Designing an antibody against acyl carrier protein

Acyl carrier protein poses a mixed chemical problem. At this site, acidic side chains lie close to lysines and exposed hydrophobic groups, so a binder must cover greasy surface without stranding charges away from water.

Target sequence: MAATQEEIVEGLAEIVNEIAGIPTEDVQLDKSFTDDLDVDSLSMVEVVVAAEERFDVKIPDEDVKNLKTVGDAADYILKHQA

Starting antibody Fv: VH: QVQLVQSGAEVKKPGASVKVSCKASGYTFTDYRINWMRQAPGQGLEWMGWINNKNGRTTYADKFQGRVTFTLDTSISTAYMELSRLRSDDTAVYYCAREESEDSGHWLDYWGQGTLVTVSS VL: DVVMTQSPLSLPVTLGQPASISCRSSQSLDEEFLRLFRHWYLQKPGQSPQLLIYLLSKRFSGVPDRFSGSGSGTDFTLKISRVEAEDVGVYYCMQSFTNPYTFGQGTKLEIK

Predicted complex (target, then binder):
């Protein structure tokens, strides 16, 4: 059963909190991971790996740089769910 | 034009604290991070950490954790670095720099002129 | 911490000749990702550092086109096609991939 956008954002918030210590309530659609949420670039690699595992999606390295905001990531995951 | 102007040189005794200011102009202060670096005489550059001016979040290099504090006064577009329990090896020029971003990359585009802090017994 | 190792540390150059400065990072990533975090700074005598090259190969505003940056894997390079007197100073590579941000040791460029 495919996750909803709300479920994806909630899952991303948990991942970001676990890896980078950012409060889950800060993880909102319009927020940039690196600029607004202050997730460093090494931590972003871990976030992507965790997201791939949690949502059963593949996110090629070439696509990762286009996922600037939480909304970008949620849209990508929503579109590429198996 | 972007400009970062730092406070003047300081002479301190061991055990004291110093607070260096960095006044920004020419851009929207709250859109960027401010990074702090130092350079001991004849040595290279050492990163101390940054403050995100949007939200006040800070990151400190482990070496300075517990001794350094970054703060902001957004009403005057000014960032501050305070280093406590000074030692003679804290003698250095201290720099602030603005952090810009593009394509999720980050770099330090504009730097202050530097503030010499001398710690002598 | 990511260690940035510059070579050479001292670079005497004849005016008008090319110069090349290498930087090696202790951590390797995909080339597309690396360009986001590799930058070059020049500190002229008595001055604060100034940005030359950001995102591996982009020249900052006002930087002459005789400066270029490139790299792959753990290695990246700053090249000056023709050294001028104003190019004297200490060059630093820098990474912003992860905290702490780290700089190379510096390369002192001098006119011989």

Every structure and outcome here is computed, and none is measured. Binder residues carry H: for the heavy chain or L: for the light chain, numbered sequentially along each; unprefixed residues belong to the target. Each variant is built on and compared with the reference, the best design so far.

1. H:Asn52 hydrogen-bonds to Asp38 and the backbone of Asp35, while H:Ser104 only grazes Thr34, Ser41 and Lys68. What is H:Asn52Arg + H:Ser104Lys likely to do to binding? Result: likely diminish it. The variant cannot be placed reliably on the target. Long cations may fit poorly despite the nearby acids, though neither swap can be blamed alone.

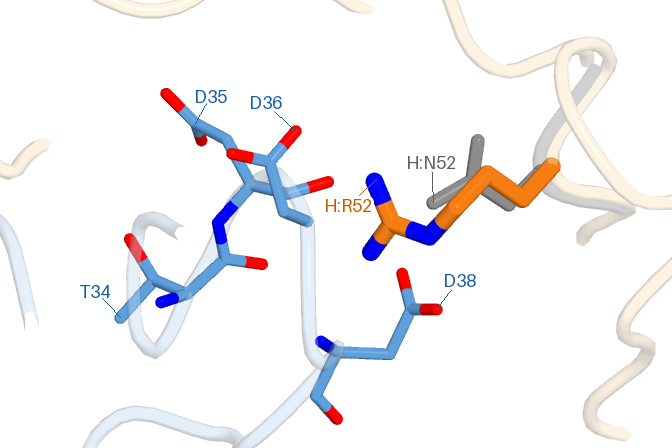
H:Asn52Arg laid onto the earlier pose near Asp35 and Asp38, with the old side chain gray, the new one orange and target residues blue. These views use one predicted model apiece and draw its polar contacts as dashes; the description keeps to bonds found in a majority of the models.

2. H:Ser104 makes only glancing contact, and L:Asp30 sits near the like-charged Asp61. Does H:Ser104Phe + L:Asp30His represent an improvement? Result: yes, a predicted improvement, and both swaps enter the reference. H:Phe104 rests against Thr34, Met44, Val64 and Lys65, and its backbone hydrogen-bonds to Ser41; L:His30 has no lasting contact. Hydrophobic burial, relief of repulsion or both could be responsible.

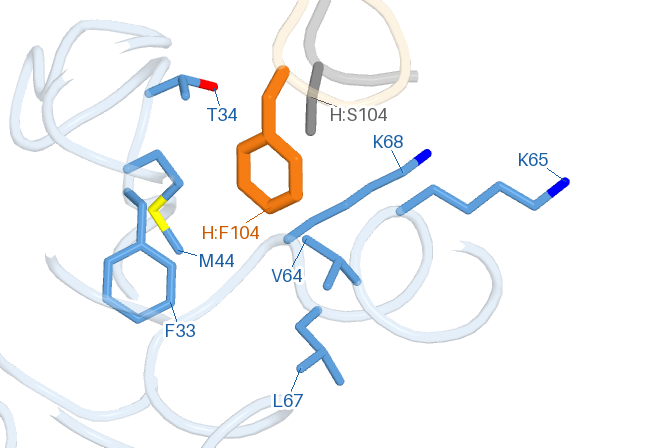
H:Ser104Phe among target residues including Thr34, Met44, Val64 and Lys65.

3. H:Phe104, in CDR-H3, now covers the patch around Met44. Would H:Phe104Pro lose grip on the target? Result: yes, its grip is expected to loosen. No dependable pose emerges, but proline removes the aromatic ring and constrains the backbone, either of which could hurt.

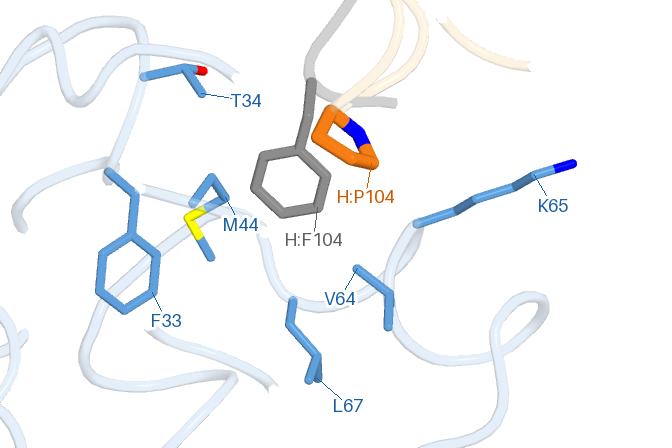
H:Phe104Pro beside Thr34, Met44 and Val64.

4. H:Arg33, in CDR-H1, forms a salt bridge with Asp38 and a hydrogen bond to the backbone of Thr34. Should H:Arg33Ser bind worse than the reference? Result: yes, far worse in the prediction. The new arrangement is uncertain, but serine probably lacks both the reach and the charge for this job.

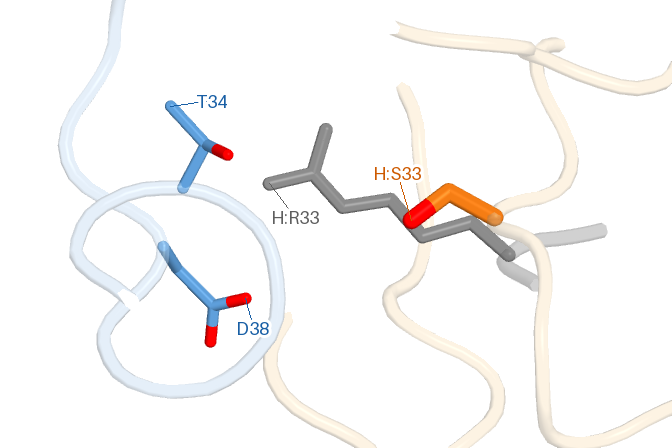
H:Arg33Ser with Thr34 and Asp38.

5. L:Phe97, in CDR-L3, hydrogen-bonds backbone to backbone with Ser41 and Leu42. What is the call on L:Phe97Ile: keep, cut or indifferent? Result: indifferent; predicted binding is about flat, and phenylalanine stays. Isoleucine preserves those bonds and leans on Leu42, suggesting that another hydrophobic side chain can support the same backbone geometry.

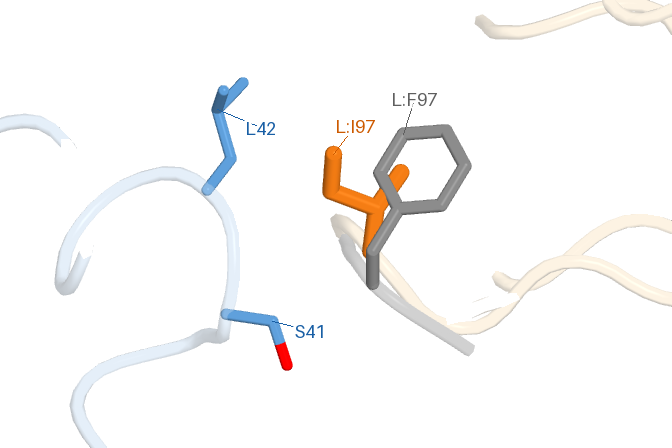
L:Phe97Ile with Ser41 and Leu42.

6. H:Arg57, in CDR-H2, makes salt bridges with Asp26 and Asp38 and hydrogen-bonds to the backbone of Asp36. What does H:Arg57Tyr do to the strength of the complex? Result: it is predicted to weaken it greatly. Tyrosine's contacts are unresolved, but losing a positive charge among these aspartates is a plausible cause.

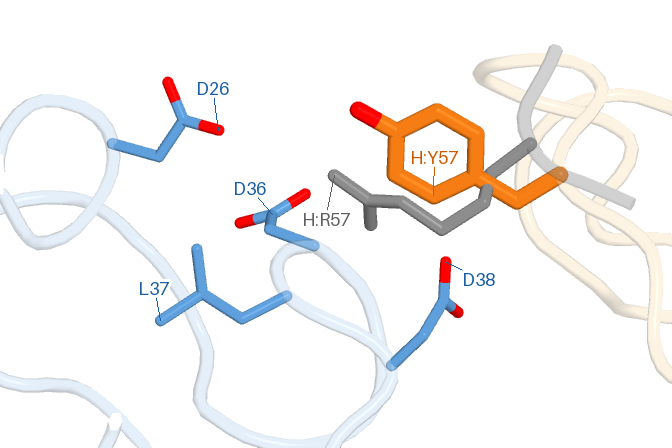
H:Arg57Tyr near Asp26, Asp36 and Asp38.

7. L:Phe37 lies against Ser41, while L:Thr98 hydrogen-bonds to Asp40 and touches Leu42. What is L:Phe37Tyr + L:Thr98Val likely to do to binding? Result: likely diminish it. Valine lacks the hydroxyl that bonds to Asp40, and tyrosine enlarges an already bulky residue. With no trustworthy pose and the swaps made together, either remains a suspect.

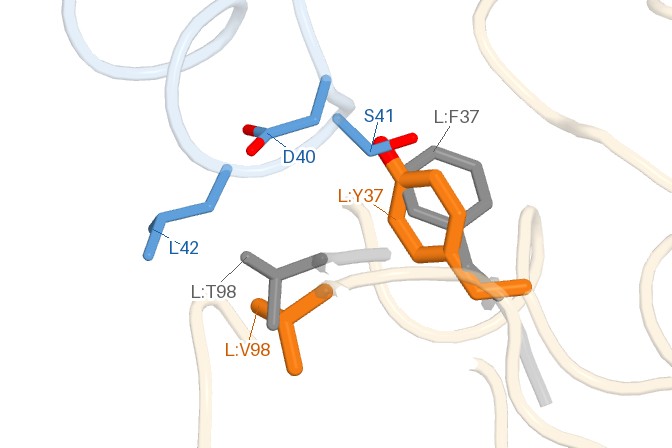
L:Phe37Tyr + L:Thr98Val with Asp40, Ser41 and Leu42.

8. H:Phe104 contacts Thr34, Met44, Val64 and Lys65. Does H:Phe104Gly improve binding? Result: no, a predicted regression. The model settles on no clear pose. Since flexible glycine and rigid proline both fall behind, the missing ring is the simplest shared explanation.

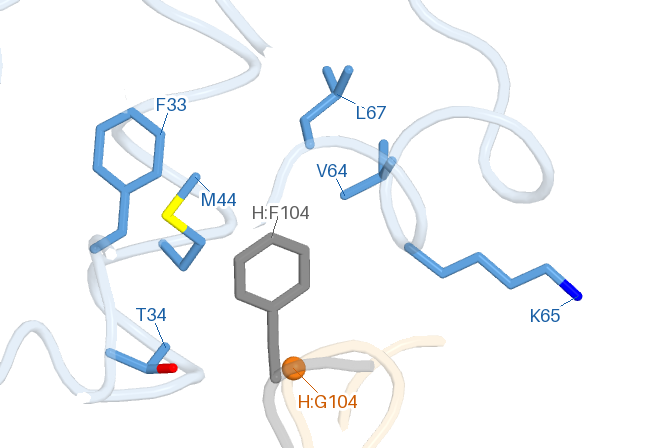
H:Phe104Gly laid onto the earlier pose, near Thr34, Met44 and Val64.

9. H:His106, in CDR-H3, only brushes Thr34, Asp35 and Ser41 in the reference. Would H:His106Glu lose grip? Result: yes, its modelled grip loosens. Where the glutamate sits is unclear, but it could repel Asp35, since charges interact even without close packing.

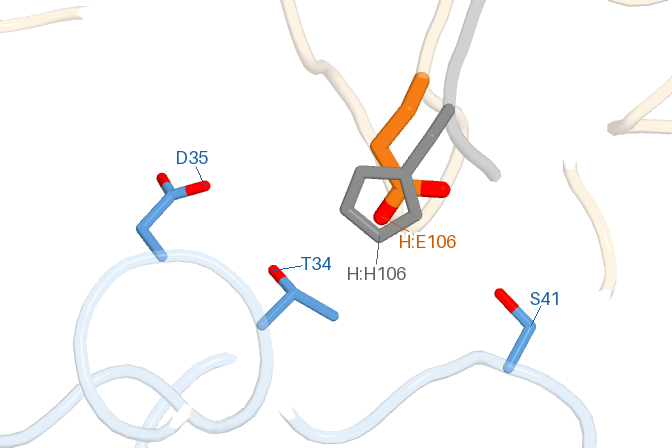
H:His106Glu with Thr34, Asp35 and Ser41.

10. L:Phe37, in CDR-L1, presses against Ser41. Should L:Phe37Asn bind worse than the reference? Result: no, it is predicted to bind far better and becomes the reference. Asparagine scarcely meets Ser41. Elsewhere, H:Asp103 trades contact with Lys65 for a salt bridge with Lys68, and L:Phe33 leaves Val45. Removing the ring may let the loops settle differently, but the local contacts do not explain so large a gain.

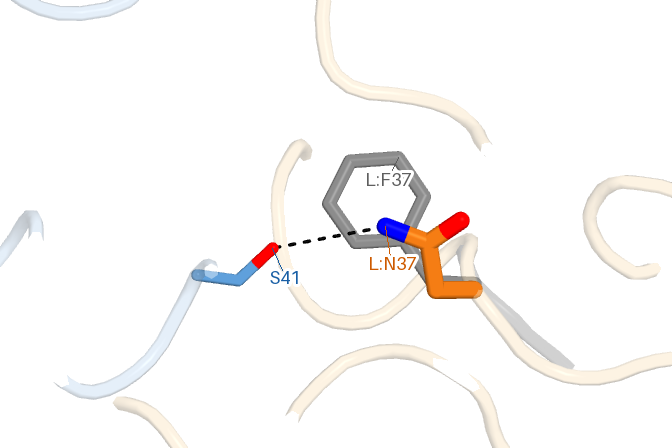
L:Phe37Asn beside Ser41, with the old binder laid onto the new pose.

11. H:Phe104 now lies against Thr34, Met44, Lys65 and Lys68. Keep, cut or indifferent on H:Phe104Tyr? Result: indifferent; computed binding is about level, so phenylalanine remains. Tyrosine contacts Thr34, Met44 and Val64 and hydrogen-bonds to the backbone of Leu67. The similar ring seems to do the same job, and the added bond may only repay the cost of taking a hydroxyl out of water.

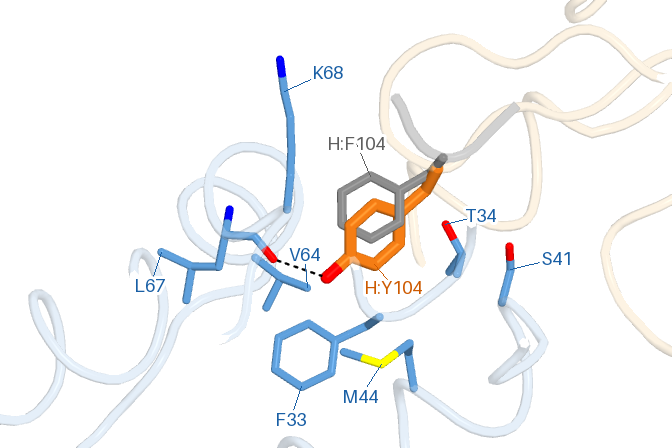
H:Phe104Tyr near Thr34, Met44, Val64 and Leu67.

12. H:Phe104 occupies that same patch, and the backbone of L:Asn99 hydrogen-bonds to Asp40. What does H:Phe104Trp + L:Asn99Asp do to the complex? Result: it weakens it in the prediction. Tryptophan packs broadly, reaching the target's Phe33 and Leu67, while L:Asp99 keeps the backbone bond but puts a negative charge beside Asp40. Repulsion may outweigh the packing, or the larger ring may carry its own cost.

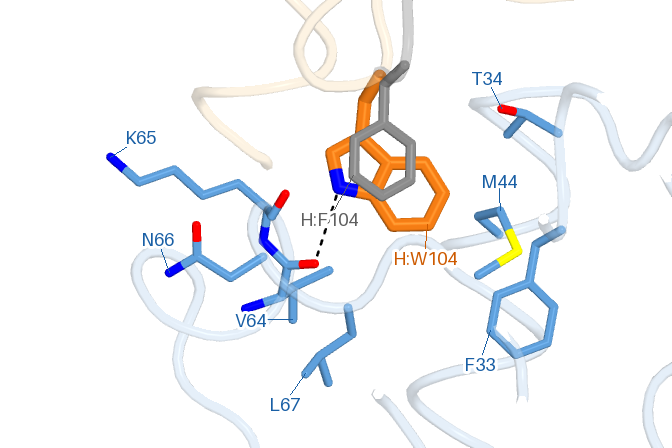
H:Phe104Trp near target residues Phe33, Met44, Val64 and Leu67.

13. L:Phe33, in CDR-L1, rests on Val64 and Lys65. What is L:Phe33Ile likely to do to binding? Result: likely enhance it, and the swap joins the reference. Isoleucine sits instead against Ser41, Met44 and Val45, and L:Glu32 gains a backbone hydrogen bond to Asp61, although their like charges draw close. The branched side chain probably fits this helical surface better than a flat ring.

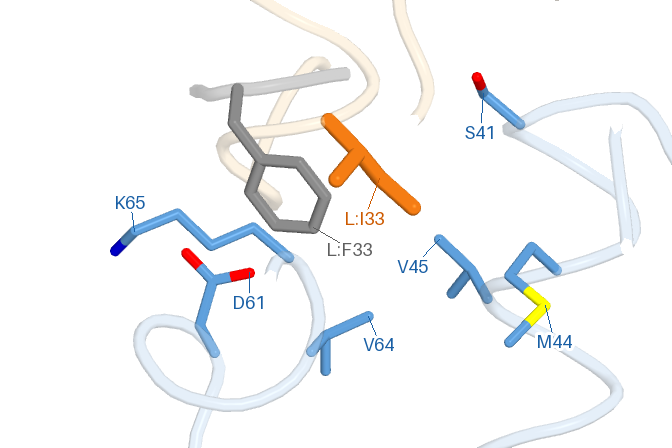
L:Phe33Ile with Ser41, Met44, Val45, Val64 and Lys65.

14. H:Asn52, in CDR-H2, nestles against Asp38 and hydrogen-bonds to it and to the backbone of Asp35. Is H:Asn52Ser an improvement? Result: no, a large predicted regression. Serine hardly reaches Asp38, and H:Arg57, H:Phe104 and H:His106 each lose some packing. The amide's length and bonding geometry appear to steady the wider interface.

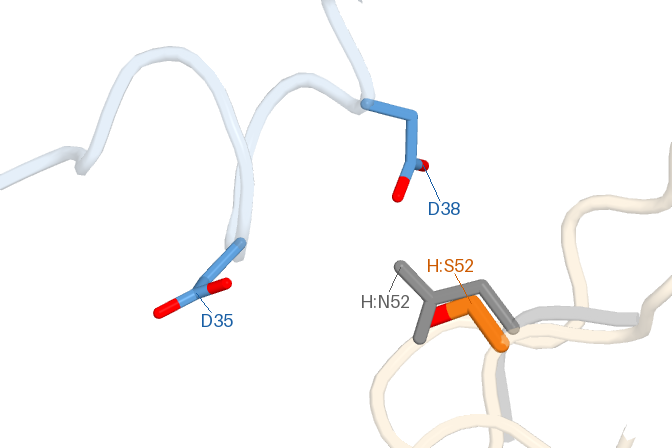
H:Asn52Ser with Asp35 and Asp38.

15. L:Phe97 still pairs its backbone with those of Ser41 and Leu42. Would L:Phe97Lys lose grip? Result: yes, its grip is predicted to loosen sharply. The backbone bonds disappear, lysine only skims Asp40, Ser41 and Leu42, and L:Ile33 slips off Ser41 and Met44. Given that isoleucine is tolerated at L:97, a hydrophobic side chain probably helps hold this loop in place.

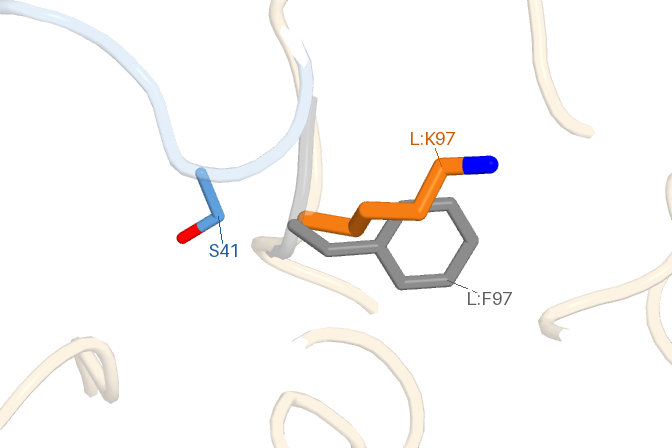
L:Phe97Lys beside Ser41.

16. L:Ile33 covers Ser41, Met44 and Val45, while L:Arg35 just grazes Asp61. Should L:Ile33Thr + L:Arg35Ile bind worse? Result: yes, it is expected to be worse than the reference. Threonine contacts Asp61 instead, L:Ile35 only brushes Ser41, and L:Glu31 loses touch with Val45. Lost hydrophobic packing is a likely contributor, but removing a positive charge near Asp61 could also matter.

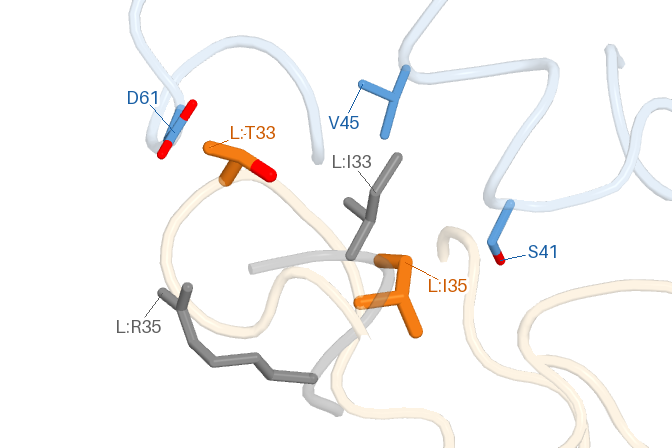
L:Ile33Thr + L:Arg35Ile near Ser41, Val45 and Asp61, with the old binder laid onto the new pose.

17. H:Phe104 touches Thr34, Met44, Lys65 and Leu67, and L:Asn37 now hydrogen-bonds to Ser41. Keep, cut or indifferent on H:Phe104Trp + L:Asn37Ser? Result: cut; predicted binding worsens. Tryptophan still covers the patch, but L:Ser37 loses the bond to Ser41 and L:Ile33 leaves Met44. Serine may be too short or tryptophan too large; neither is tested alone.

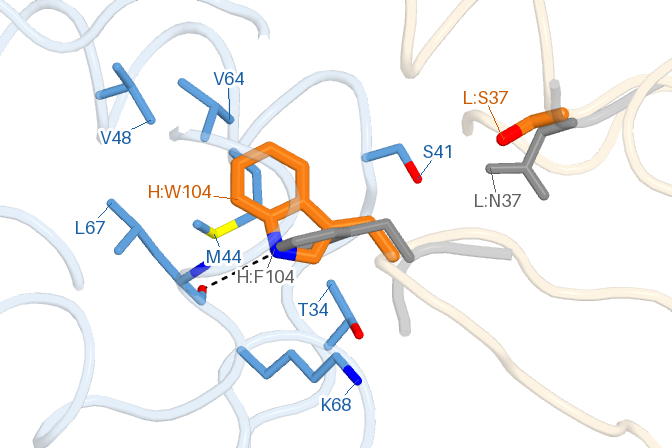
H:Phe104Trp + L:Asn37Ser with Thr34, Ser41, Met44, Val64 and Leu67.

The best design overall is variant 13, which carries H:Ser104Phe + L:Asp30His + L:Phe33Ile + L:Phe37Asn and is predicted to bind far better than the start.

Final sequence: VH: QVQLVQSGAEVKKPGASVKVSCKASGYTFTDYRINWMRQAPGQGLEWMGWINNKNGRTTYADKFQGRVTFTLDTSISTAYMELSRLRSDDTAVYYCAREESEDFGHWLDYWGQGTLVTVSS VL: DVVMTQSPLSLPVTLGQPASISCRSSQSLHEEILRLNRHWYLQKPGQSPQLLIYLLSKRFSGVPDRFSGSGSGTDFTLKISRVEAEDVGVYYCMQSFTNPYTFGQGTKLEIK

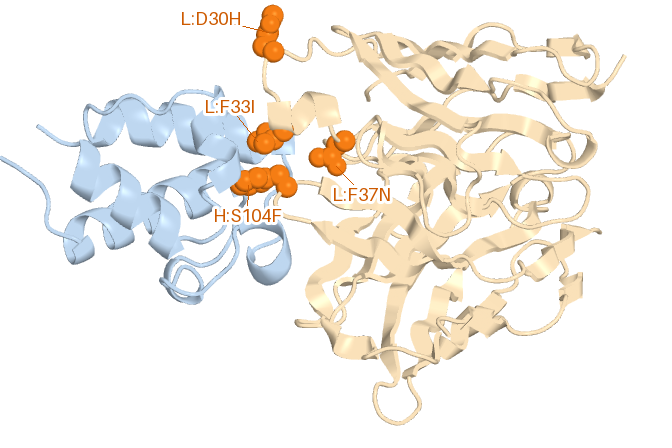
The final complex, with the target pale blue, the binder pale orange and side chains that differ from the start as orange spheres.

For the acidic stretch from Asp35 to Asp38, the predictions favor well-placed cations and hydrogen-bond donors: arginine at H:33 and H:57, and asparagine at H:52. For the surface around Met44 and Val45, they favor phenylalanine or tyrosine at H:104 and isoleucine at L:33. Near Ser41, they prefer asparagine at L:37 and a hydrophobic residue at L:97 that preserves the backbone pairing. Threonine at L:98 and histidine at L:30 are reasonable to retain, though their support comes only from paired swaps.

The predictions argue against shortening the side chains that hold Asp38, removing the aromatic ring at H:104, putting a ring at L:37 or placing lysine at L:97. They also disfavor a new acid near Asp35 and, less certainly, near Asp40.